The binder, an antibody Fv, covers an acidic patch on the sulfur carrier protein ThiS from Staphylococcus, made up of one face of a helix, the end of a strand and the neighboring loops. All structures and binding outcomes described here are computational estimates, and none has been measured.

Target sequence: MEVFVNGEQQQFEEGTTVQDILDHFGIEAKRMAVERNAAVVKRSAWATTEVQQDDRLELLEFVGGG

Starting design: VH: QVQLQQSGTELKKPGASVKISCKATGYTFTEFIMEWIKQRPGHGLEWIGEINPSNGETNYNENFKGKATFTANTSSNTVYMQLSSLTSEDSAVYYCARPYYSRRINYWGQGTLVTVSA VL: DIVMTQSQKFMSTSVGDRVSVTCKASQNVDVYVAWYQEKPGQSPKTLIYSAIIRFSGVPDRFTGSASGTDFTLTITNVQSEDLAEYFCQQYDDLPLTFGGGTKLEIK

This is the structural model for those sequences.
Amino acid sequence: MEVFVNGEQQQFEEGTTVQDILDHFGIEAKRMAVERNAAVVKRSAWATTEVQQDDRLELLEFVGGG
Amino acid sequence: QVQLQQSGTELKKPGASVKISCKATGYTFTEFIMEWIKQRPGHGLEWIGEINPSNGETNYNENFKGKATFTANTSSNTVYMQLSSLTSEDSAVYYCARPYYSRRINYWGQGTLVTVSA
Amino acid sequence: DIVMTQSQKFMSTSVGDRVSVTCKASQNVDVYVAWYQEKPGQSPKTLIYSAIIRFSGVPDRFTGSASGTDFTLTITNVQSEDLAEYFCQQYDDLPLTFGGGTKLEIK
């Protein structure tokens, strides 16, 4: 299954969730916001939101002053 | 198609050791960790621990420290578990299992029966 | 360690029925619960993850649900091939821990 993460094509197995993608990149949840197809995916829904073929995810890190 | 092929049945005497193999096919071996799980009748399923084949890092259940040792061979896409100082309590079916990036298990090996008897 | 309790060790049902297998976590594990099916003579296979998501190829008569620390696997229109032992597992924290299992008999 092809998914775009921050503009780069990635291959994931069917059934991959947003949380799986964050775990794949080693990303700590408390500093991240996630958009899927230009819509925010709230943190409470990351583990239950399945990504689909050709989805576009933006992983946005909260940094102070940035 | 993901497959985990384990080595065959082992018959051992108390005090011996055993080494079980688990060969992975159908995915990039170093991308995912490998879990090891023990099943005894009446005792359900116990997590023994895990190995990351990309760097050899391990996490062991405290109950299995000193009993189980994991290794991986990236040239053969195979993980190994060695059980030392076998007793009758080590008689069980042992599974390797591949989780996804979270530790939910997606694929299970066929199991390896180990029988320890005098 | 997080304890997963399946209070029913055995359940009996009939083809076409609806049955629910329950599992309780000793603390909040969010939705990080999976369900596995082990048929006689076969290795376990994955049915449900994230408490509610069916694994690829699992029939839609298997559903997972969660309420607080209570997790349920529901099988509707039970089939004879559903004769198996069912295990829950939490993956919120290490060590990974499993419920004690529920054997489903088809009468």

Residues are numbered sequentially along each chain, not by an antibody numbering scheme. In the starting model, heavy-chain CDR-H3 spans target Phe12 to His24, while the light chain meets target Gly15, Gln19 and the loop bearing Ala47, Thr48 and Glu50. Each mutant is built on, and compared with, the best design so far.

The first mutant, heavy-chain p.Ile33Pro, alters a CDR-H1 residue with no stable target contact. It is predicted to be advantageous and is carried forward. Proline makes no stable contact either, so the interface offers no explanation, although a stiffer loop is one possibility.

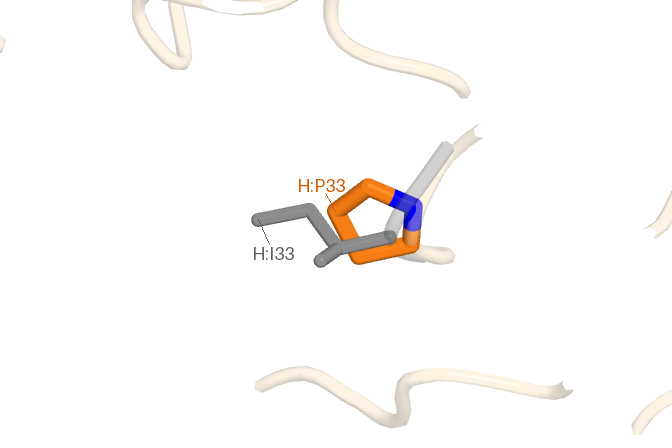
Heavy-chain p.Ile33Pro is shown with the old side chain gray and the new one orange; target residues, blue in the close-ups, are too distant to appear here. Here and below, any dashes link polar atoms that lie close in one sampled model; only those that persist from model to model count as bonds in the text.

Heavy-chain p.Tyr101Phe + p.Asn106Gly is combined with light-chain p.Ile53Ser. Tyr101 rests against target Phe12, Asp20, Asp23 and His24, Asn106 grazes target Glu13, and Ile53 lies on target Thr48 and Glu50. The mutant is predicted to be severely damaging. No reliable binding arrangement emerges, so the loss of the tyrosine hydroxyl, a looser CDR-H3 and reduced light-chain packing all remain possible causes.

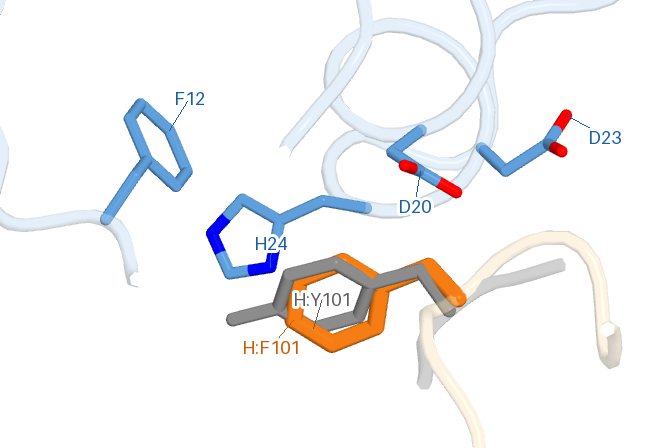
Heavy-chain p.Tyr101Phe is shown with target Phe12, Asp20, Asp23 and His24.

In light-chain p.Tyr32Phe + p.Ile53Leu + p.Asp92Asn, the original Tyr32 hydrogen-bonds to target Gln19 and contacts Ala47, Ile53 touches target Thr48 and Glu50, and Asp92 has no lasting partner. Predicted affinity rises, and all three substitutions are kept. Phe32 retains the packing without the hydrogen bond, and Leu53 covers the same residues as isoleucine. Light-chain Tyr49 gains a hydrogen bond to target Glu50, while light-chain Val31 leaves target Thr48. Removing a negative charge may suit this acidic target, but the contributions cannot be separated.

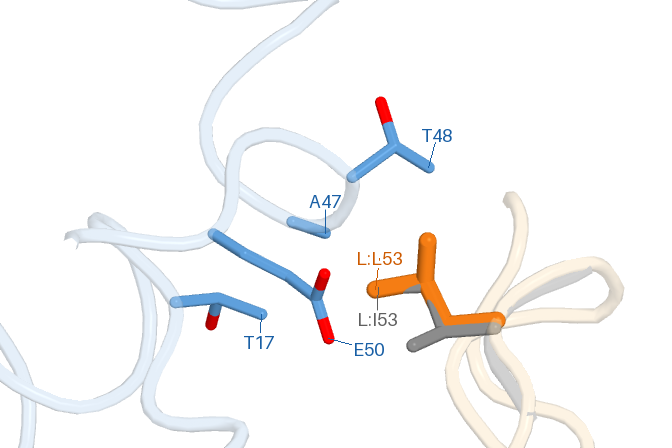
Light-chain p.Ile53Leu is shown with target Thr17, Ala47, Thr48 and Glu50.

Heavy-chain p.Phe32Met + p.Tyr101Arg + p.Asn106Leu replaces the ring lying across target Phe12 and the helix, together with two residues that skim target Glu13. It is expected to hurt greatly, and the complex cannot be modelled with confidence. Arginine may be a poor substitute for a flat ring despite the nearby aspartates, though the other substitutions could also be responsible.

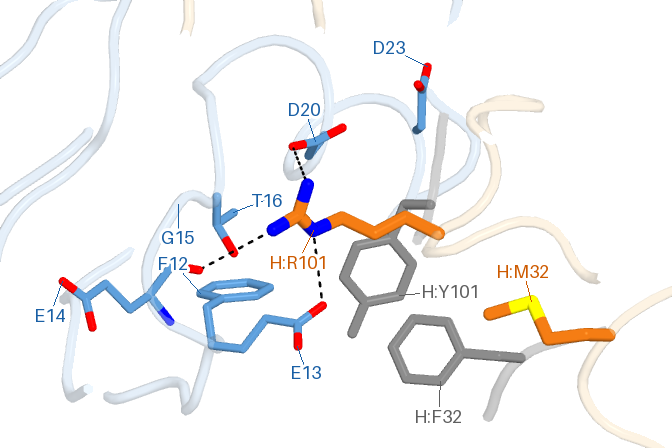
Heavy-chain p.Tyr101Arg + p.Phe32Met is shown with target Phe12, Glu13 to Thr16, Asp20 and Asp23.

Light-chain p.Asp93Ser changes a CDR-L3 residue that does not consistently reach the target. The substitution is predicted to be harmless but brings no gain, and it is not retained. Serine also stays out of contact, suggesting that removing an acidic group is not in itself enough.

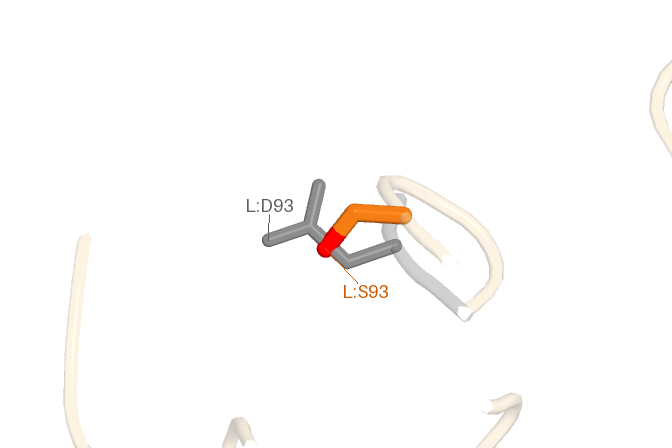
Light-chain p.Asp93Ser is shown with no target residue near enough to draw.

Heavy-chain p.Ser102Ile is paired with light-chain p.Tyr49His + p.Ser56Pro. At this stage Ser102 hydrogen-bonds to target Asp20 and Asp23, Tyr49 lies on target Gly15 and bonds to its backbone and to Glu50, and Ser56 just reaches target Glu14. This mutant is inferior by the score. Ile102 contacts target Gln19 and Asp23 without hydrogen bonding, His49 only brushes the target, and Pro56 settles against target Glu14. The lost polar contacts probably outweigh the added packing.

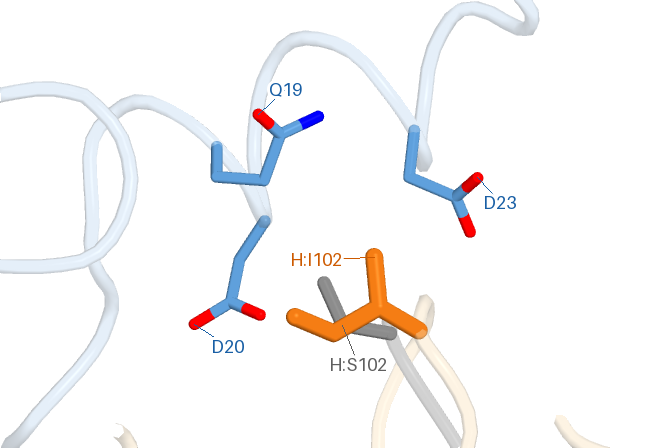
Heavy-chain p.Ser102Ile is shown with target Gln19, Asp20 and Asp23.

Heavy-chain p.Tyr100Asn replaces a side chain that lies along target Glu13, Thr16 and Asp20 and hydrogen-bonds to Thr16 and the Glu13 backbone. Predicted affinity falls. Asn100 keeps only the Asp20 contact, although heavy-chain Phe32 now presses on target Glu13. Asparagine appears too short to bridge the target's loop and helix.

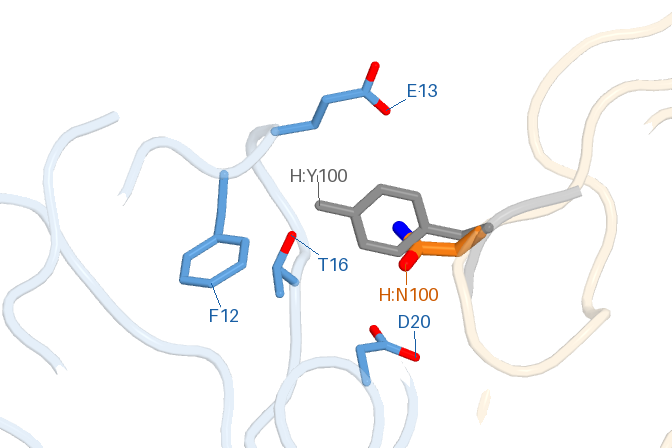
Heavy-chain p.Tyr100Asn is shown with target Phe12, Glu13, Thr16 and Asp20.

Heavy-chain p.Arg98Ser + p.Arg104Met + p.Asn106Phe involves the salt bridges from Arg98 to target Glu13 and from Arg104 to target Asp20. Arg104 also bonds to the target Gly15 backbone, and Asn106 lightly touches Glu13. The combination is predicted to be very harmful and yields no dependable complex. Removing both positive charges opposite an acidic surface is a plausible cause, though the bulk of Phe106 may contribute.

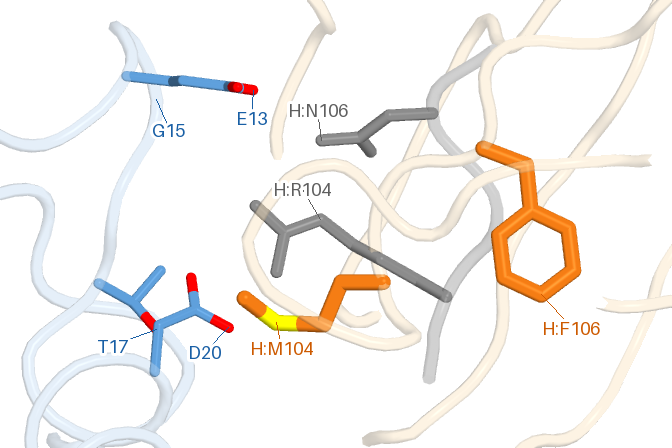
Heavy-chain p.Arg104Met + p.Asn106Phe, overlaid on the earlier design's pose, is shown with target Glu13, Gly15, Thr17 and Asp20.

Heavy-chain p.Arg104Tyr exchanges only the arginine that engages target Gly15 and Asp20. It is predicted to be tolerated, with essentially no change, and arginine stays. Tyr104 has only marginal contact with those residues, but new hydrogen bonds link the heavy-chain Ser102 backbone to target Asp20 and heavy-chain Asn106 to target Glu13. These may compensate, and the Arg104 salt bridge appears dispensable on its own.

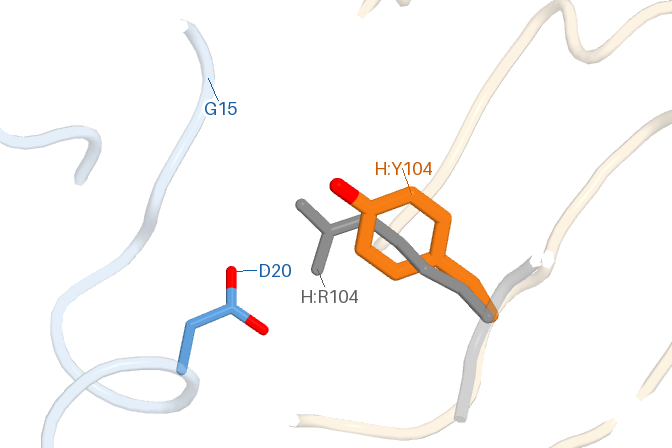
Heavy-chain p.Arg104Tyr is shown with target Gly15 and Asp20.

Heavy-chain p.Ser102Thr is joined by light-chain p.Tyr49Leu + p.Leu53Val. Ser102 bonds to target Asp20 and Asp23, Tyr49 engages target Gly15 and Glu50, and Leu53 covers target Thr48 and Glu50. Predicted affinity falls sharply. Thr102 bonds to Asp20 and packs against the helix, Val53 keeps the leucine's partners, and light-chain Ser50 adds packing on target Ala47. Leu49, however, loses the tyrosine's hydrogen bonds and scarcely reaches target Gly15 and Thr17, making it the likeliest cause.

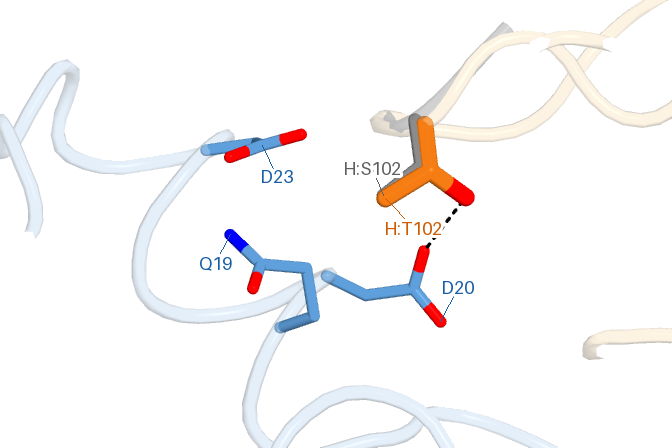
Heavy-chain p.Ser102Thr is shown with target Gln19, Asp20 and Asp23.

Heavy-chain p.Ser102Thr is then made alone, again replacing the serine bonded to target Asp20 and Asp23. It is predicted to be helpful, and the mutant becomes the best design so far. Thr102 hydrogen-bonds to Asp20 through both side chain and backbone and fits against Gln19, Asp20 and Asp23, while light-chain Tyr49 loses its bond to target Glu50. Threonine probably suits the helix because it adds a methyl group while keeping a hydroxyl. The preceding loss therefore points to one or both light-chain substitutions.

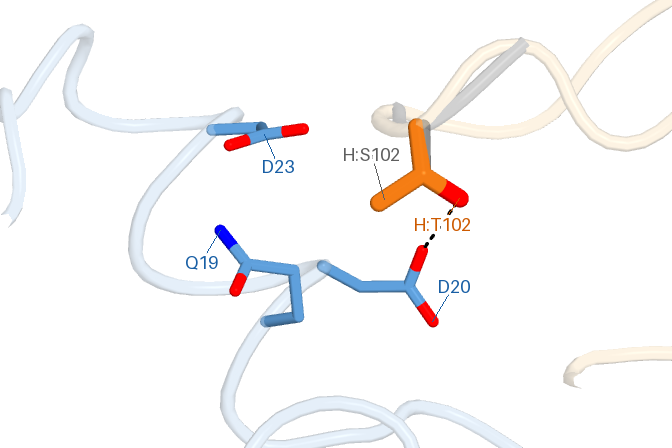
Heavy-chain p.Ser102Thr is shown against the target helix residues Gln19, Asp20 and Asp23.

Light-chain p.Ser56Val alters a CDR-L2 residue in glancing contact with target Glu14. Predicted affinity is about the same, and serine is retained. Valine does pack against Glu14, but nonpolar contact with a charged residue at the rim seems to add little.

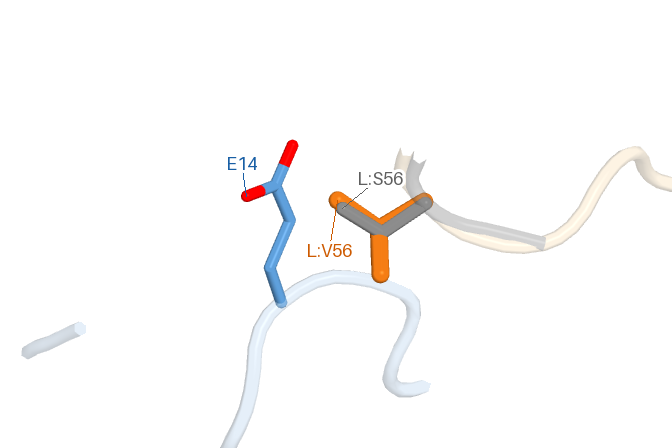
Light-chain p.Ser56Val is shown with target Glu14.

Heavy-chain p.Thr102His + p.Arg104Leu is combined with light-chain p.Ser56Leu. Thr102 and Arg104 both bond to target Asp20, Arg104 also holds the target Gly15 backbone, and Ser56 skirts target Glu14. The mutant is far inferior by the score, and its placement on the target is uncertain. Replacing both side chains that bond to Asp20 may be the problem, or histidine may crowd the helix.

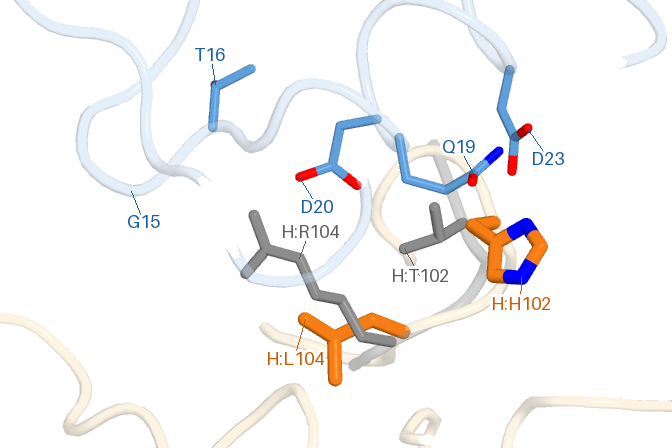
Heavy-chain p.Thr102His + p.Arg104Leu, overlaid on the earlier design's pose, is shown with target Gly15, Thr16, Gln19, Asp20 and Asp23.

Heavy-chain p.Thr102Asn replaces the threonine that bonds to target Asp20 and nestles against Gln19 and Asp23. The substitution is predicted to be damaging. Asn102 makes only faint contact with the aspartates, and heavy-chain Arg104 loses its bond to target Gly15. Added hydrogen bonds from heavy-chain Tyr101 to target His24 and light-chain Tyr49 to target Glu50 do not compensate. Shape, as well as polarity, seems to matter here.

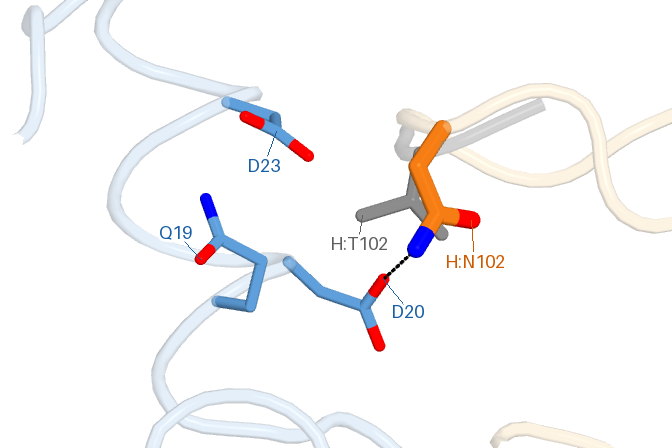
Heavy-chain p.Thr102Asn is shown with target Gln19, Asp20 and Asp23.

Heavy-chain p.Phe32His changes a CDR-H1 ring that grazes target Glu13. It is expected to hurt. Histidine makes the same slight contact, and light-chain Tyr49 regains its bond to target Glu50, so the contacts do not account for the result.

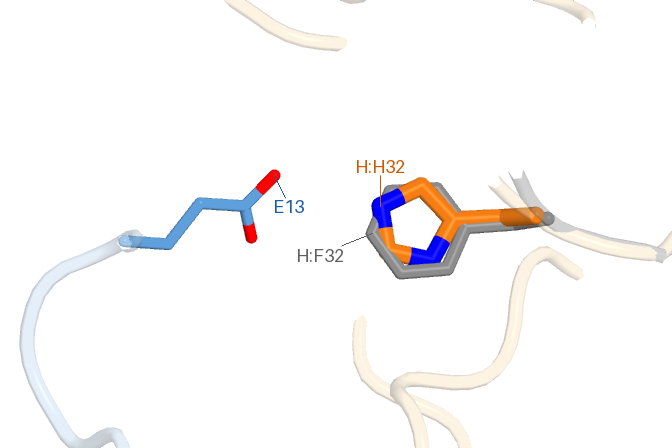
Heavy-chain p.Phe32His is shown with target Glu13.

The best design overall carries heavy-chain p.Ile33Pro + p.Ser102Thr and light-chain p.Tyr32Phe + p.Ile53Leu + p.Asp92Asn. It is predicted to be far superior to the starting design, and its interface is modelled with confidence.

Final design: VH: QVQLQQSGTELKKPGASVKISCKATGYTFTEFPMEWIKQRPGHGLEWIGEINPSNGETNYNENFKGKATFTANTSSNTVYMQLSSLTSEDSAVYYCARPYYTRRINYWGQGTLVTVSA VL: DIVMTQSQKFMSTSVGDRVSVTCKASQNVDVFVAWYQEKPGQSPKTLIYSAILRFSGVPDRFTGSASGTDFTLTITNVQSEDLAEYFCQQYNDLPLTFGGGTKLEIK

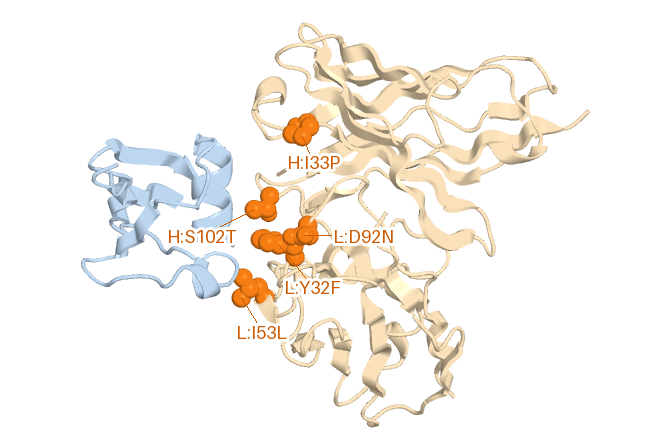
The final complex is shown with the target pale blue, the binder pale orange and the side chains that differ from the start as orange spheres.

The predictions favor a CDR-H3 that combines aromatic packing with hydrogen bonding to the acidic patch. Heavy-chain Tyr100 bridges target Glu13, Thr16 and Asp20, and position 102 does best with a small hydroxyl-bearing side chain, preferably threonine, against Asp20. Heavy-chain Tyr101, over target Phe12 and the helix, and Arg98, paired with target Glu13, appear worth keeping, although neither is changed in isolation. Heavy-chain position 104 accepts arginine or tyrosine, and CDR-H1 fares best with Phe32 and Pro33.

In the light chain, the predictions favor Tyr49 against target Gly15, whereas its intermittent bond to Glu50 does not track the outcome. The best design also places an aromatic ring at light-chain position 32 over target Gln19 and Ala47, Ser50 against the Ala47 backbone, and aliphatic Ile52 and Leu53 on the Thr48 loop. Valine at light-chain position 56 and serine at 93 offer no predicted gain. The changes to avoid are asparagine at heavy-chain 100 or 102, histidine at heavy-chain 32, and combinations that remove heavy-chain Tyr101, light-chain Tyr49, both CDR-H3 arginines, or both side chains bonded to target Asp20.